# Side-chain requirements of a minibinder against a DinB superfamily protein

The target is a DinB superfamily protein from Flavobacteriales, or possibly one domain of it.

Target sequence: MRKSAIQPMPELYGRYIDLVEDLTLNVALDKHFANIQNLNLESLEELGNLTYKPGKWTVKEVLQHLIDWERVFVYRAVVFARKEGTIPSGHDENIMATNSKANSKSVNEIIEDFIVVRSCTSSLFRGYDEEDLMTVGQNWNMEMSVLSVGFTIVGHQIHHFNMIQERYLPLLGIDATLIK

The starting design is a 93-residue minibinder: SPSPKDKFANFLIFILIDDDGGKPSLRRHKRKLIDLGNRGGSAAALIALYREMEADPDFRARIEKVLSGAEAERLRQLYDEALEEARREARRR

Predicted structure:
């Protein structure tokens, strides 16, 4: 199913979904999985714990935030697809990032985790038929289809990768690219 | 279908998402919105919280930074719908 088939469009996550190409979900997941696999490890390691303003996350915290929220989104997709009836709670991403201990890891460790988590995500969504993908659940106070959860995962990655490229990589003082 | 209160709450959280940390006062507003949504708070409670947020200069600066004119009009529409929901709640008492 393509992005253009999403109904309803979730208010909160529509900004992320809009960043994704109008592809089928599985094609979008595969394309952006390749972008995780091709992350420029050298540039990210050179950034270290630099950030572009006081109080902003490090690149490690940004990447770990993506990993953590992908797991939260996958949990929600499973609950919705199985029509179990649980309404997942909202979560404070800043408390999660503060307690993530991302800065105690190497960039390589974080990217390896991201590859594993995305592989599991892609496997999950490949197992859903069109009825599963069209299933709408209540995500704390917002309706979301399983399809829209999948595109939110991809769009969330695109958003943060764009932010790293635009805000973090210029700190190196060279014309570095995030994706090799 | 989400209620007017829920649509308004979601849009406020969307304004406050700072994917890289953000200011402490904005983080506190977002946490209060999340907590309100998690416990199923009333439209009246949401309106009261929004009025507290609107009094915060950091929140007003955030709106100017992130919203287009069309999105600012959307915010007003969502507020009006949530306020009408709160008025219906009050009339049932």
């Amino acid at each position: 199913m393509r992005k253009s088939a999403i109904q309803p469009m979730p208010e909160l996550y529509g900004r992320y979904i809009d960043l994704v190409e109008d592809l089928t979900l599985n094609v979008a997941l595969d394309k952006h999985f390749a972008n995780i696999q091709n992350l420029n490890l050298e540039s990210l390691e050179e950034l270290g714990n630099l950030t572009y303003k006081p109080g902003k996350w490090t690149v490690k915290e940004v990447l770990q935030h993506l990993i953590d929220w992908e797991r939260v989104f996958v949990y929600r997709a499973v609950v919705f697809a199985r029509k179990e009836g649980t309404i997942p709670s909202g979560h404070d991403e800043n408390i999660m990032a503060t307690n993530s201990k991302a800065n105690s890891k190497s960039v390589n460790e974080i990217i390896e985790d991201f590859i594993v988590v995305r592989s599991c995500t892609s496997s999950l969504f490949r197992g859903y038929d069109e009825e599963d993908l069209m299933t709408v659940g209540q995500n704390w106070n917002m309706e979301m289809s399983v399809l829209s959860v999948g595109f939110t995962i991809v769009g969330h990655q695109i958003h943060h990768f764009n932010m790293i490229q635009e805000r973090y990589l210029p700190l190196l003082g060279i014309d570095a690219t995030l994706i090799k | 279908s989400p209620s007017p209160k829920d649509k308004f709450a979601n849009f406020l959280i969307f304004i406050l998402i700072d994917d890289d940390g953000g200011k402490p006062s904005l983080r506190r507003h977002k946490r209060k919105l999340i907590d309100l949504g998690n416990r199923g708070g009333s439209a009246a409670a949401l309106i009261a919280l929004y009025r507290e947020m609107e009094a915060d200069p950091d929140f007003r600066a955030r709106i100017e930074k992130v919203l287009s004119g069309a999105e600012a009009e959307r915010l007003r529409q969502l507020y009006d719908e949530a306020l009408e929901e709160a008025r219906r709640e009050a009339r049932r008492r």

The site combines the target's helical residues around L12, E93 and H159 with loops bearing K56, G90 and W140. All structures and binding effects described here come from calculation rather than experiment. Each variant carries mutations in the binder and is compared with the parent, the best design so far.

## 1. F14W and R74H

Computed binding goes down sharply, with no reliable pose. In the parent, F14 in helix 1 packs against the target's R15, and R74 in helix 5 forms a salt bridge with the target's E11. Either a bulkier ring or the loss of positive charge could be responsible.

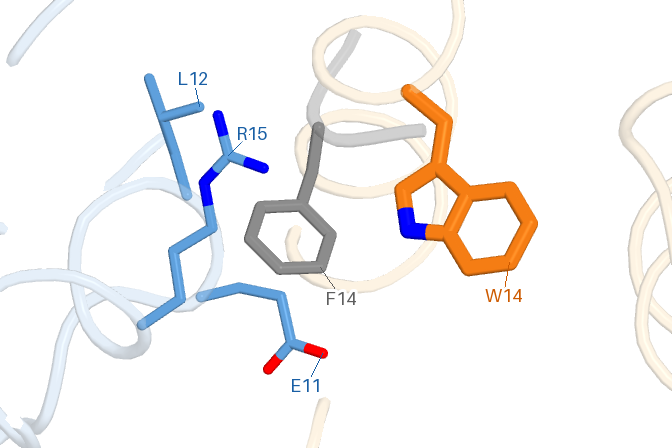
F14W near target E11, L12 and R15, with the old side chain gray, the new one orange and target residues blue. Only one of the repeated predictions is pictured each time, with dashes for its possible hydrogen bonds; the text counts only contacts that most of the models share.

## 2. F11Q and I34K

This pair is strongly disfavored by the calculation and cannot be placed with confidence. I34 in helix 2 normally rests on the target's G90 and H91, where a charged lysine may fit poorly. F11 makes no consistent target contact but could support the binder's fold.

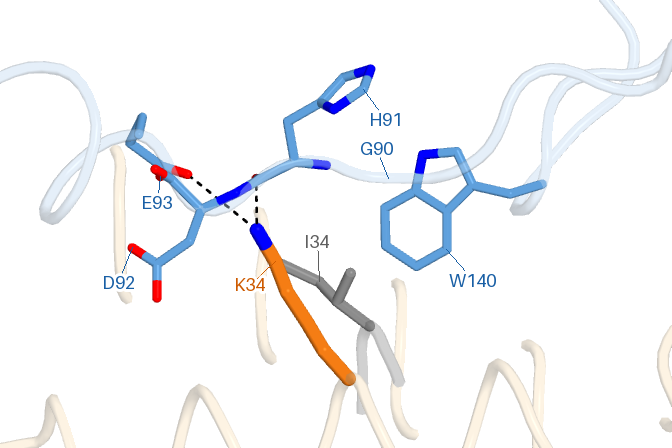
I34K beside target G90, H91, D92, E93 and W140.

## 3. N10H and F14D

The variant is expected to be a much weaker binder, and its pose is uncertain. Histidine replaces an asparagine that hydrogen-bonds to the target's N141. Aspartate could in principle pair with the target's R15, but it lacks the broad packing surface of phenylalanine.

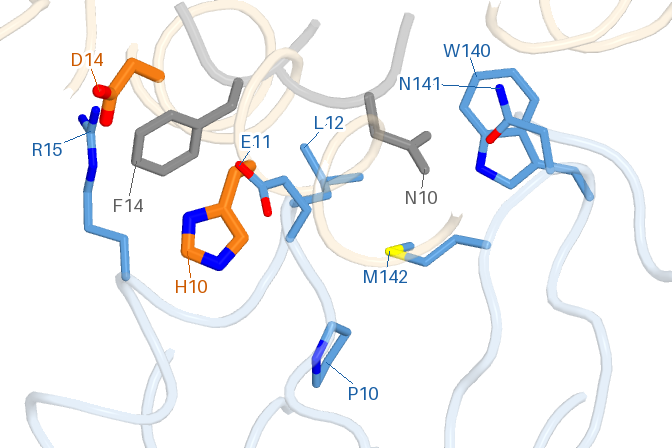
N10H and F14D, overlaid on the parent's pose, near target L12, R15 and N141.

## 4. G21R and L78E

Computed binding falls, leaving no dependable pose. Loop residue G21 only grazes the target's G55, W57 and N94, and arginine may be too large there. L78 has no persistent target contact, though a charge could disturb helix 5.

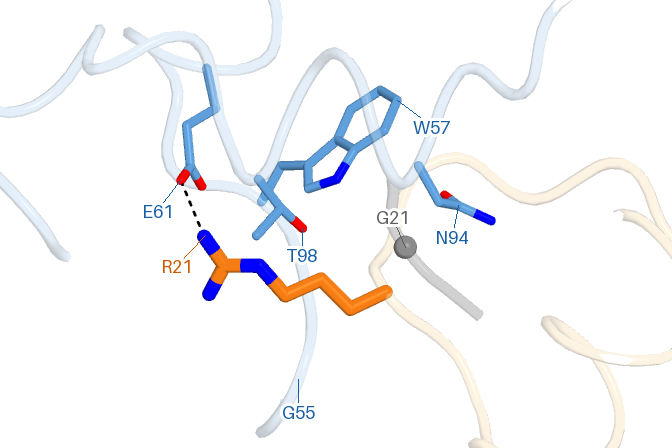
G21R near target G55, W57 and N94.

## 5. I13L

This mutation is predicted to improve binding, and the variant becomes the parent. Both side chains pack from helix 1 onto the target's L12 and W140, so leucine may simply fit this hydrophobic patch, or the helix, better. Elsewhere, the binder's K30 gains a hydrogen bond to target N94, N10 exchanges one with target N141 for packing, and K65 no longer lies near the like-charged target K53.

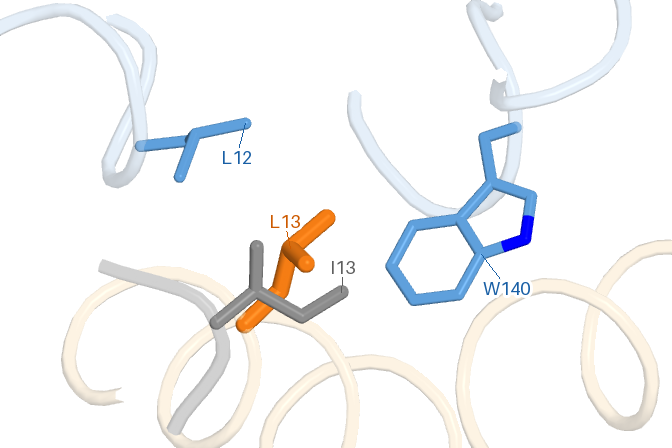
I13L against target L12 and W140.

## 6. R31N and N38T

By the model, this variant is far less likely to bind, and no clear pose emerges. The parent's R31 packs on target I95, while N38 lies against target S89 and hydrogen-bonds to the backbone of G90. The shorter replacements may not reach these partners from helix 2.

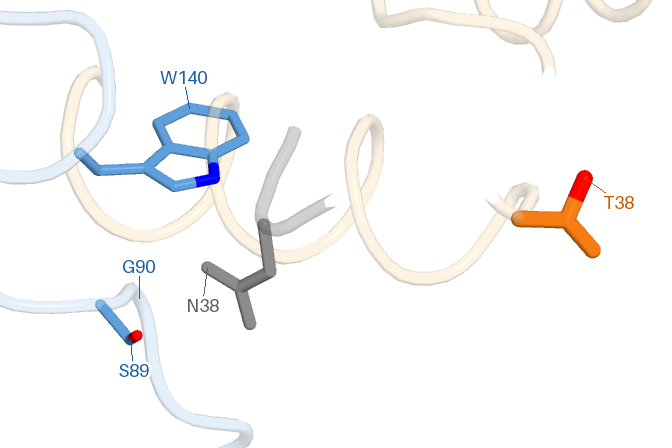
N38T, superimposed on the parent's pose, beside target S89, G90 and W140.

## 7. F14Y

Computed binding drops steeply, and the binder's placement becomes uncertain. Tyrosine adds only a hydroxyl to the ring that packs on the target's R15, so the contacts do not explain an effect this large.

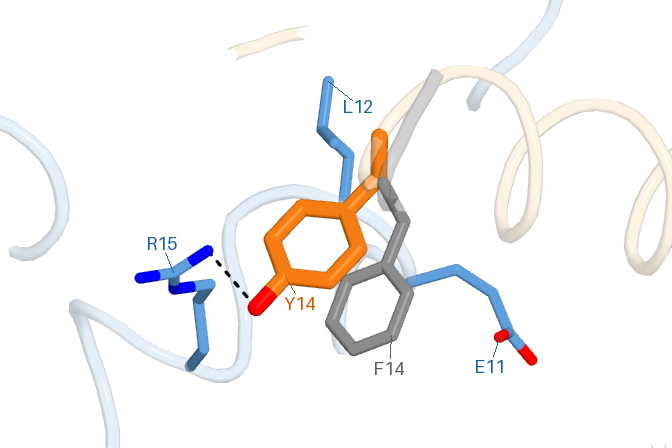
F14Y near target E11, L12 and R15.

## 8. R31W and L33I

Together these are predicted to impair binding severely, with no trustworthy pose. Tryptophan puts a rigid ring where the flexible R31 meets target I95. Isoleucine branches closer to the backbone than L33, which may disturb packing on target W140.

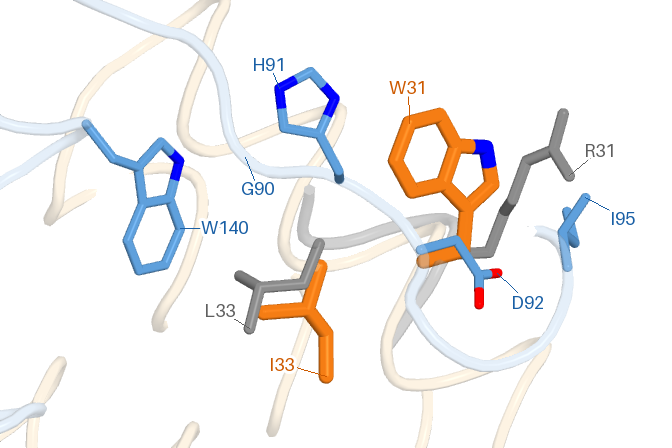
R31W and L33I near target D92, I95 and W140.

## 9. R27Q

Computed binding is essentially unchanged, and the parent is retained. Glutamine packs from helix 2 on the target's N94 as arginine does, suggesting that the charge is dispensable. The binder's K30 loses its hydrogen bond to N94, and its K65 again approaches target K53.

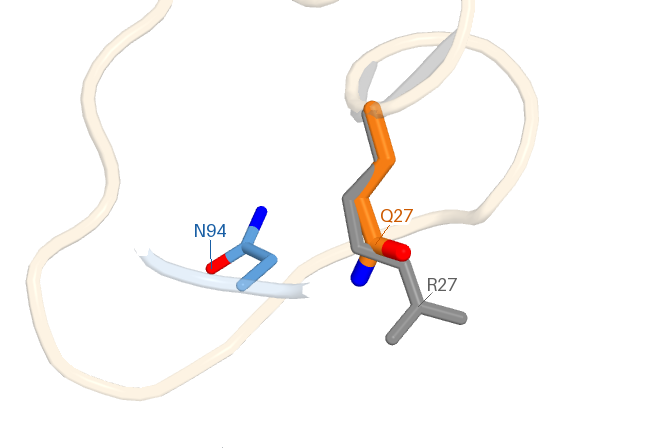
R27Q beside target N94.

## 10. L78R

The calculation strongly disfavors this mutation and yields no credible pose. L78 has no lasting target contact, so the effect is probably indirect. Both charged replacements appear in poorer variants, consistent with leucine stabilizing the binder's own fold.

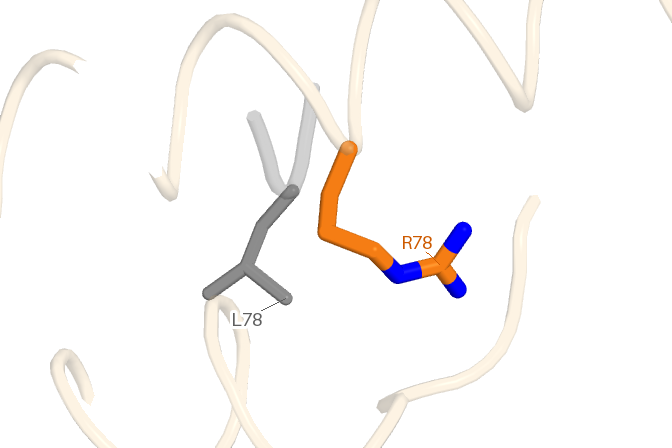
L78R, overlaid on the parent's pose, with no target residue close enough to draw.

## 11. D6Q and N10T

Computed binding goes up, and both mutations are carried forward. Glutamine packs on the target's N141 as aspartate does, without the charge. Threonine keeps the parent's hydrogen bond to the N141 backbone but shifts its packing to target M142, a nonpolar partner suited to its methyl group. Neither mutation can be credited alone.

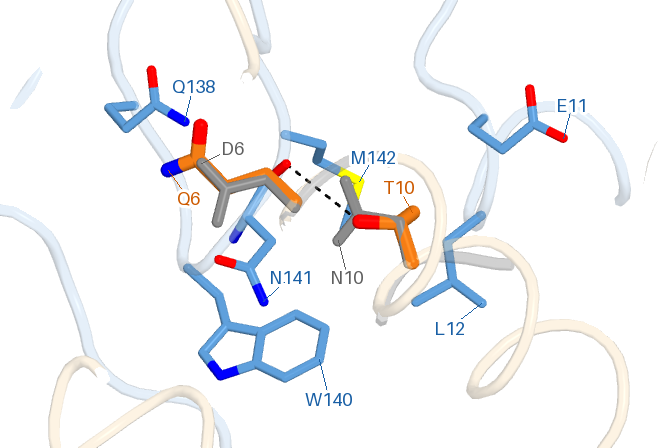
N10T and D6Q near target W140, N141 and M142.

## 12. Q6D and T10S

A weaker binder is expected, so the parent stands. Position 6 still packs on target N141. Serine keeps the hydrogen bond to that residue's backbone and adds another to N141, and the binder's I17 gains contact with target L12, but packing on target M142 disappears. The missing methyl, the restored charge or both may matter.

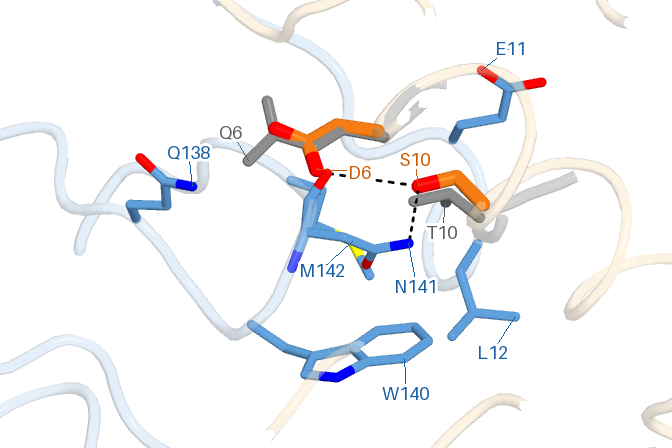
T10S and Q6D near target W140, N141 and M142.

## 13. F14Y and R27Q

The calculation favors this combination, which becomes the parent. Y14 keeps the packing on target R15 and adds a backbone hydrogen bond with it, while Q27 stays on target N94. The binder's A9 and I17 gain packing on target W140 and L12, respectively, and its D19 gains a backbone hydrogen bond with target H160.

Singly, F14Y is strongly disfavored and R27Q neutral on the earlier parent. Their effect evidently depends on context, perhaps on each other or on Q6 and T10.

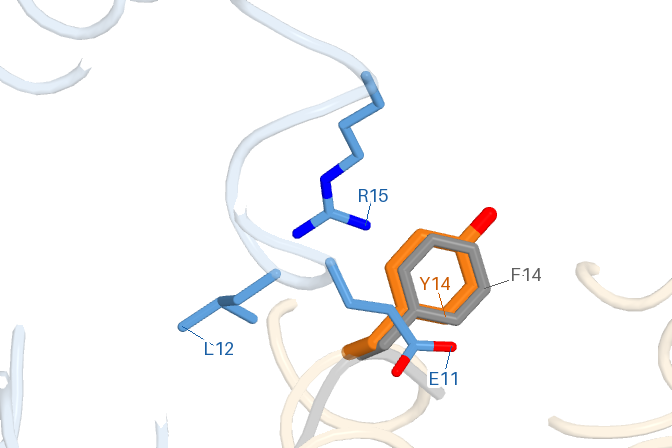
F14Y beside target E11, L12 and R15.

## 14. Q27R and K30R

Predicted binding declines markedly. The local contacts persist: R27 packs on target N94, and R30 retains the packing and salt bridge with target E93. The binder's D19 even gains a salt bridge with target R15. However, its A9, T10 and L13 lose packing on target W140, M142 and L12, respectively, suggesting that the arginines unsettle helix 1 from a distance.

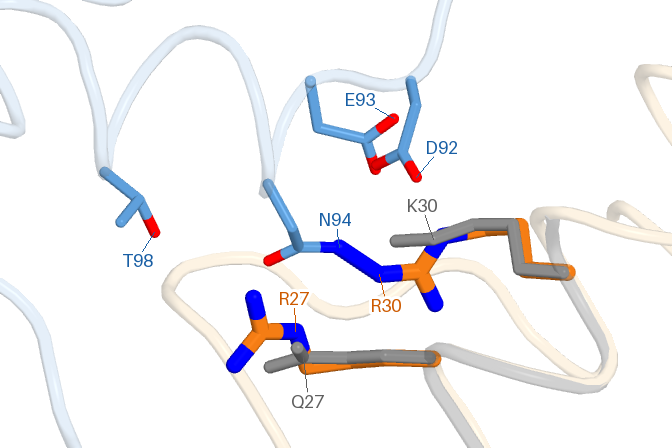
K30R and Q27R near target D92, E93 and N94.

## 15. D20G

By the model, this variant is more likely to bind, and it becomes the parent. The loop aspartate has an extensive network, including hydrogen bonds to target Y52 and the W57 backbone and salt bridges with K56 and R167. Glycine only brushes target K56, W57 and N94. The binder's D19 gains packing on target M163 but loses its bond with H160, and K30 stops packing on target E93.

The contacts alone do not explain the gain. Glycine may relieve loop strain or avoid the cost of burying a charge.

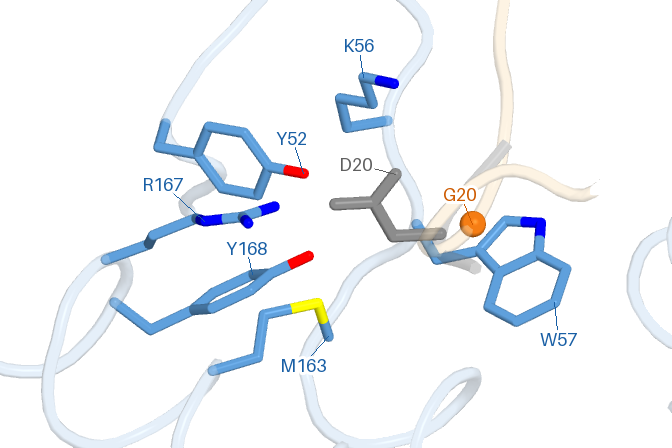
D20G near target Y52, K56, W57, M163 and R167.

## 16. I34P and R74K

The pair is predicted to impair binding greatly, and the pose is unresolved. I34 covers target G90, H91 and D92 and shares a backbone hydrogen bond with W140, an arrangement proline could disrupt by kinking helix 2. Lysine keeps the charge of R74 but may reach target E11 less well.

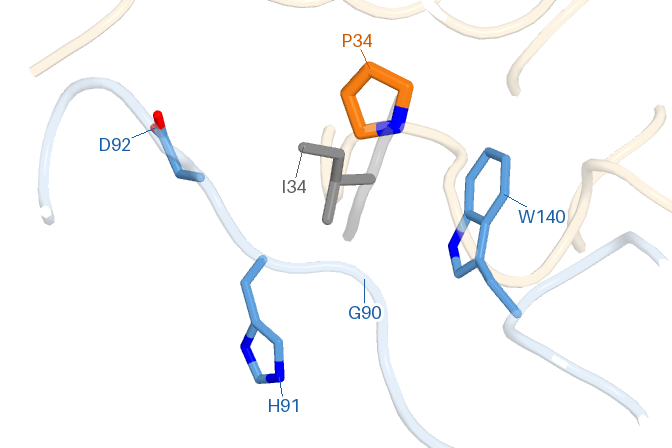
I34P, superimposed on the parent's pose, near target G90, H91, D92 and W140.

## 17. Q6E and R31G

Computed binding goes down substantially, without a convincing pose. Glutamate returns a negative charge beside target N141. Glycine removes the packing and salt bridge between R31 and target D92, and may also destabilize helix 2.

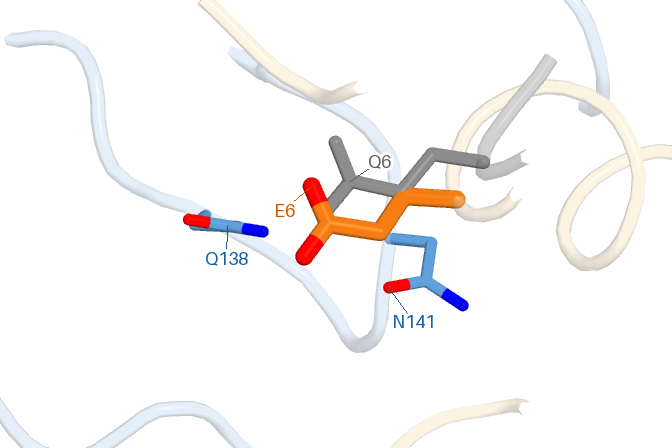
Q6E near target Q138 and N141.

## What the predictions favor

The best design is variant 15, which carries D6Q, N10T, I13L, F14Y, D20G and R27Q. It has a confidently modelled interface and is expected to bind far better than the starting design.

Final sequence: SPSPKQKFATFLLYILIDDGGGKPSLQRHKRKLIDLGNRGGSAAALIALYREMEADPDFRARIEKVLSGAEAERLRQLYDEALEEARREARRR

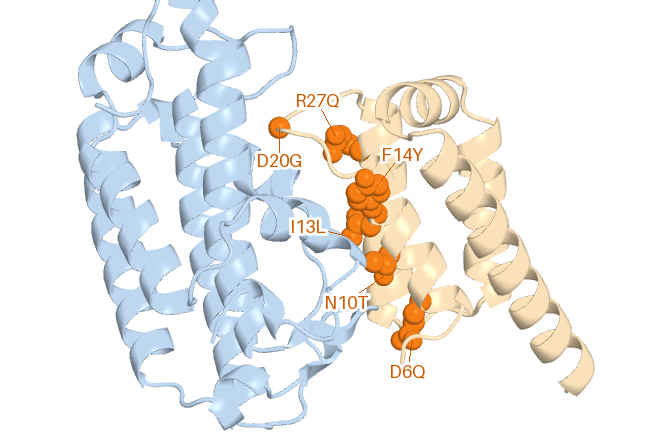
The final complex, with the target pale blue, the binder pale orange and side chains that differ from the start as orange spheres.

The predictions favor nonpolar packing from A9, T10, L13, I17 and L33 across the target's L12, W140 and M142, with neutral Q6 against target N141. Position 14 lays an aromatic ring on target R15, although tyrosine is favored only alongside Q6, T10 and Q27. In the binder's loop, acidic D18 and D19 meet target K56 and R167, while position 20 prefers glycine to aspartate.

Helix 2 sets Q27 against target N94, basic K30 and R31 against E93 and D92, and hydrophobic I34 and polar N38 along the S89–H91 loop. The binder's R74 pairs with target E11.

The calculation argues against a charge at binder position 78 and, less certainly because the mutations come in pairs, against replacing G21, K30, R31, L33, I34, N38 or R74.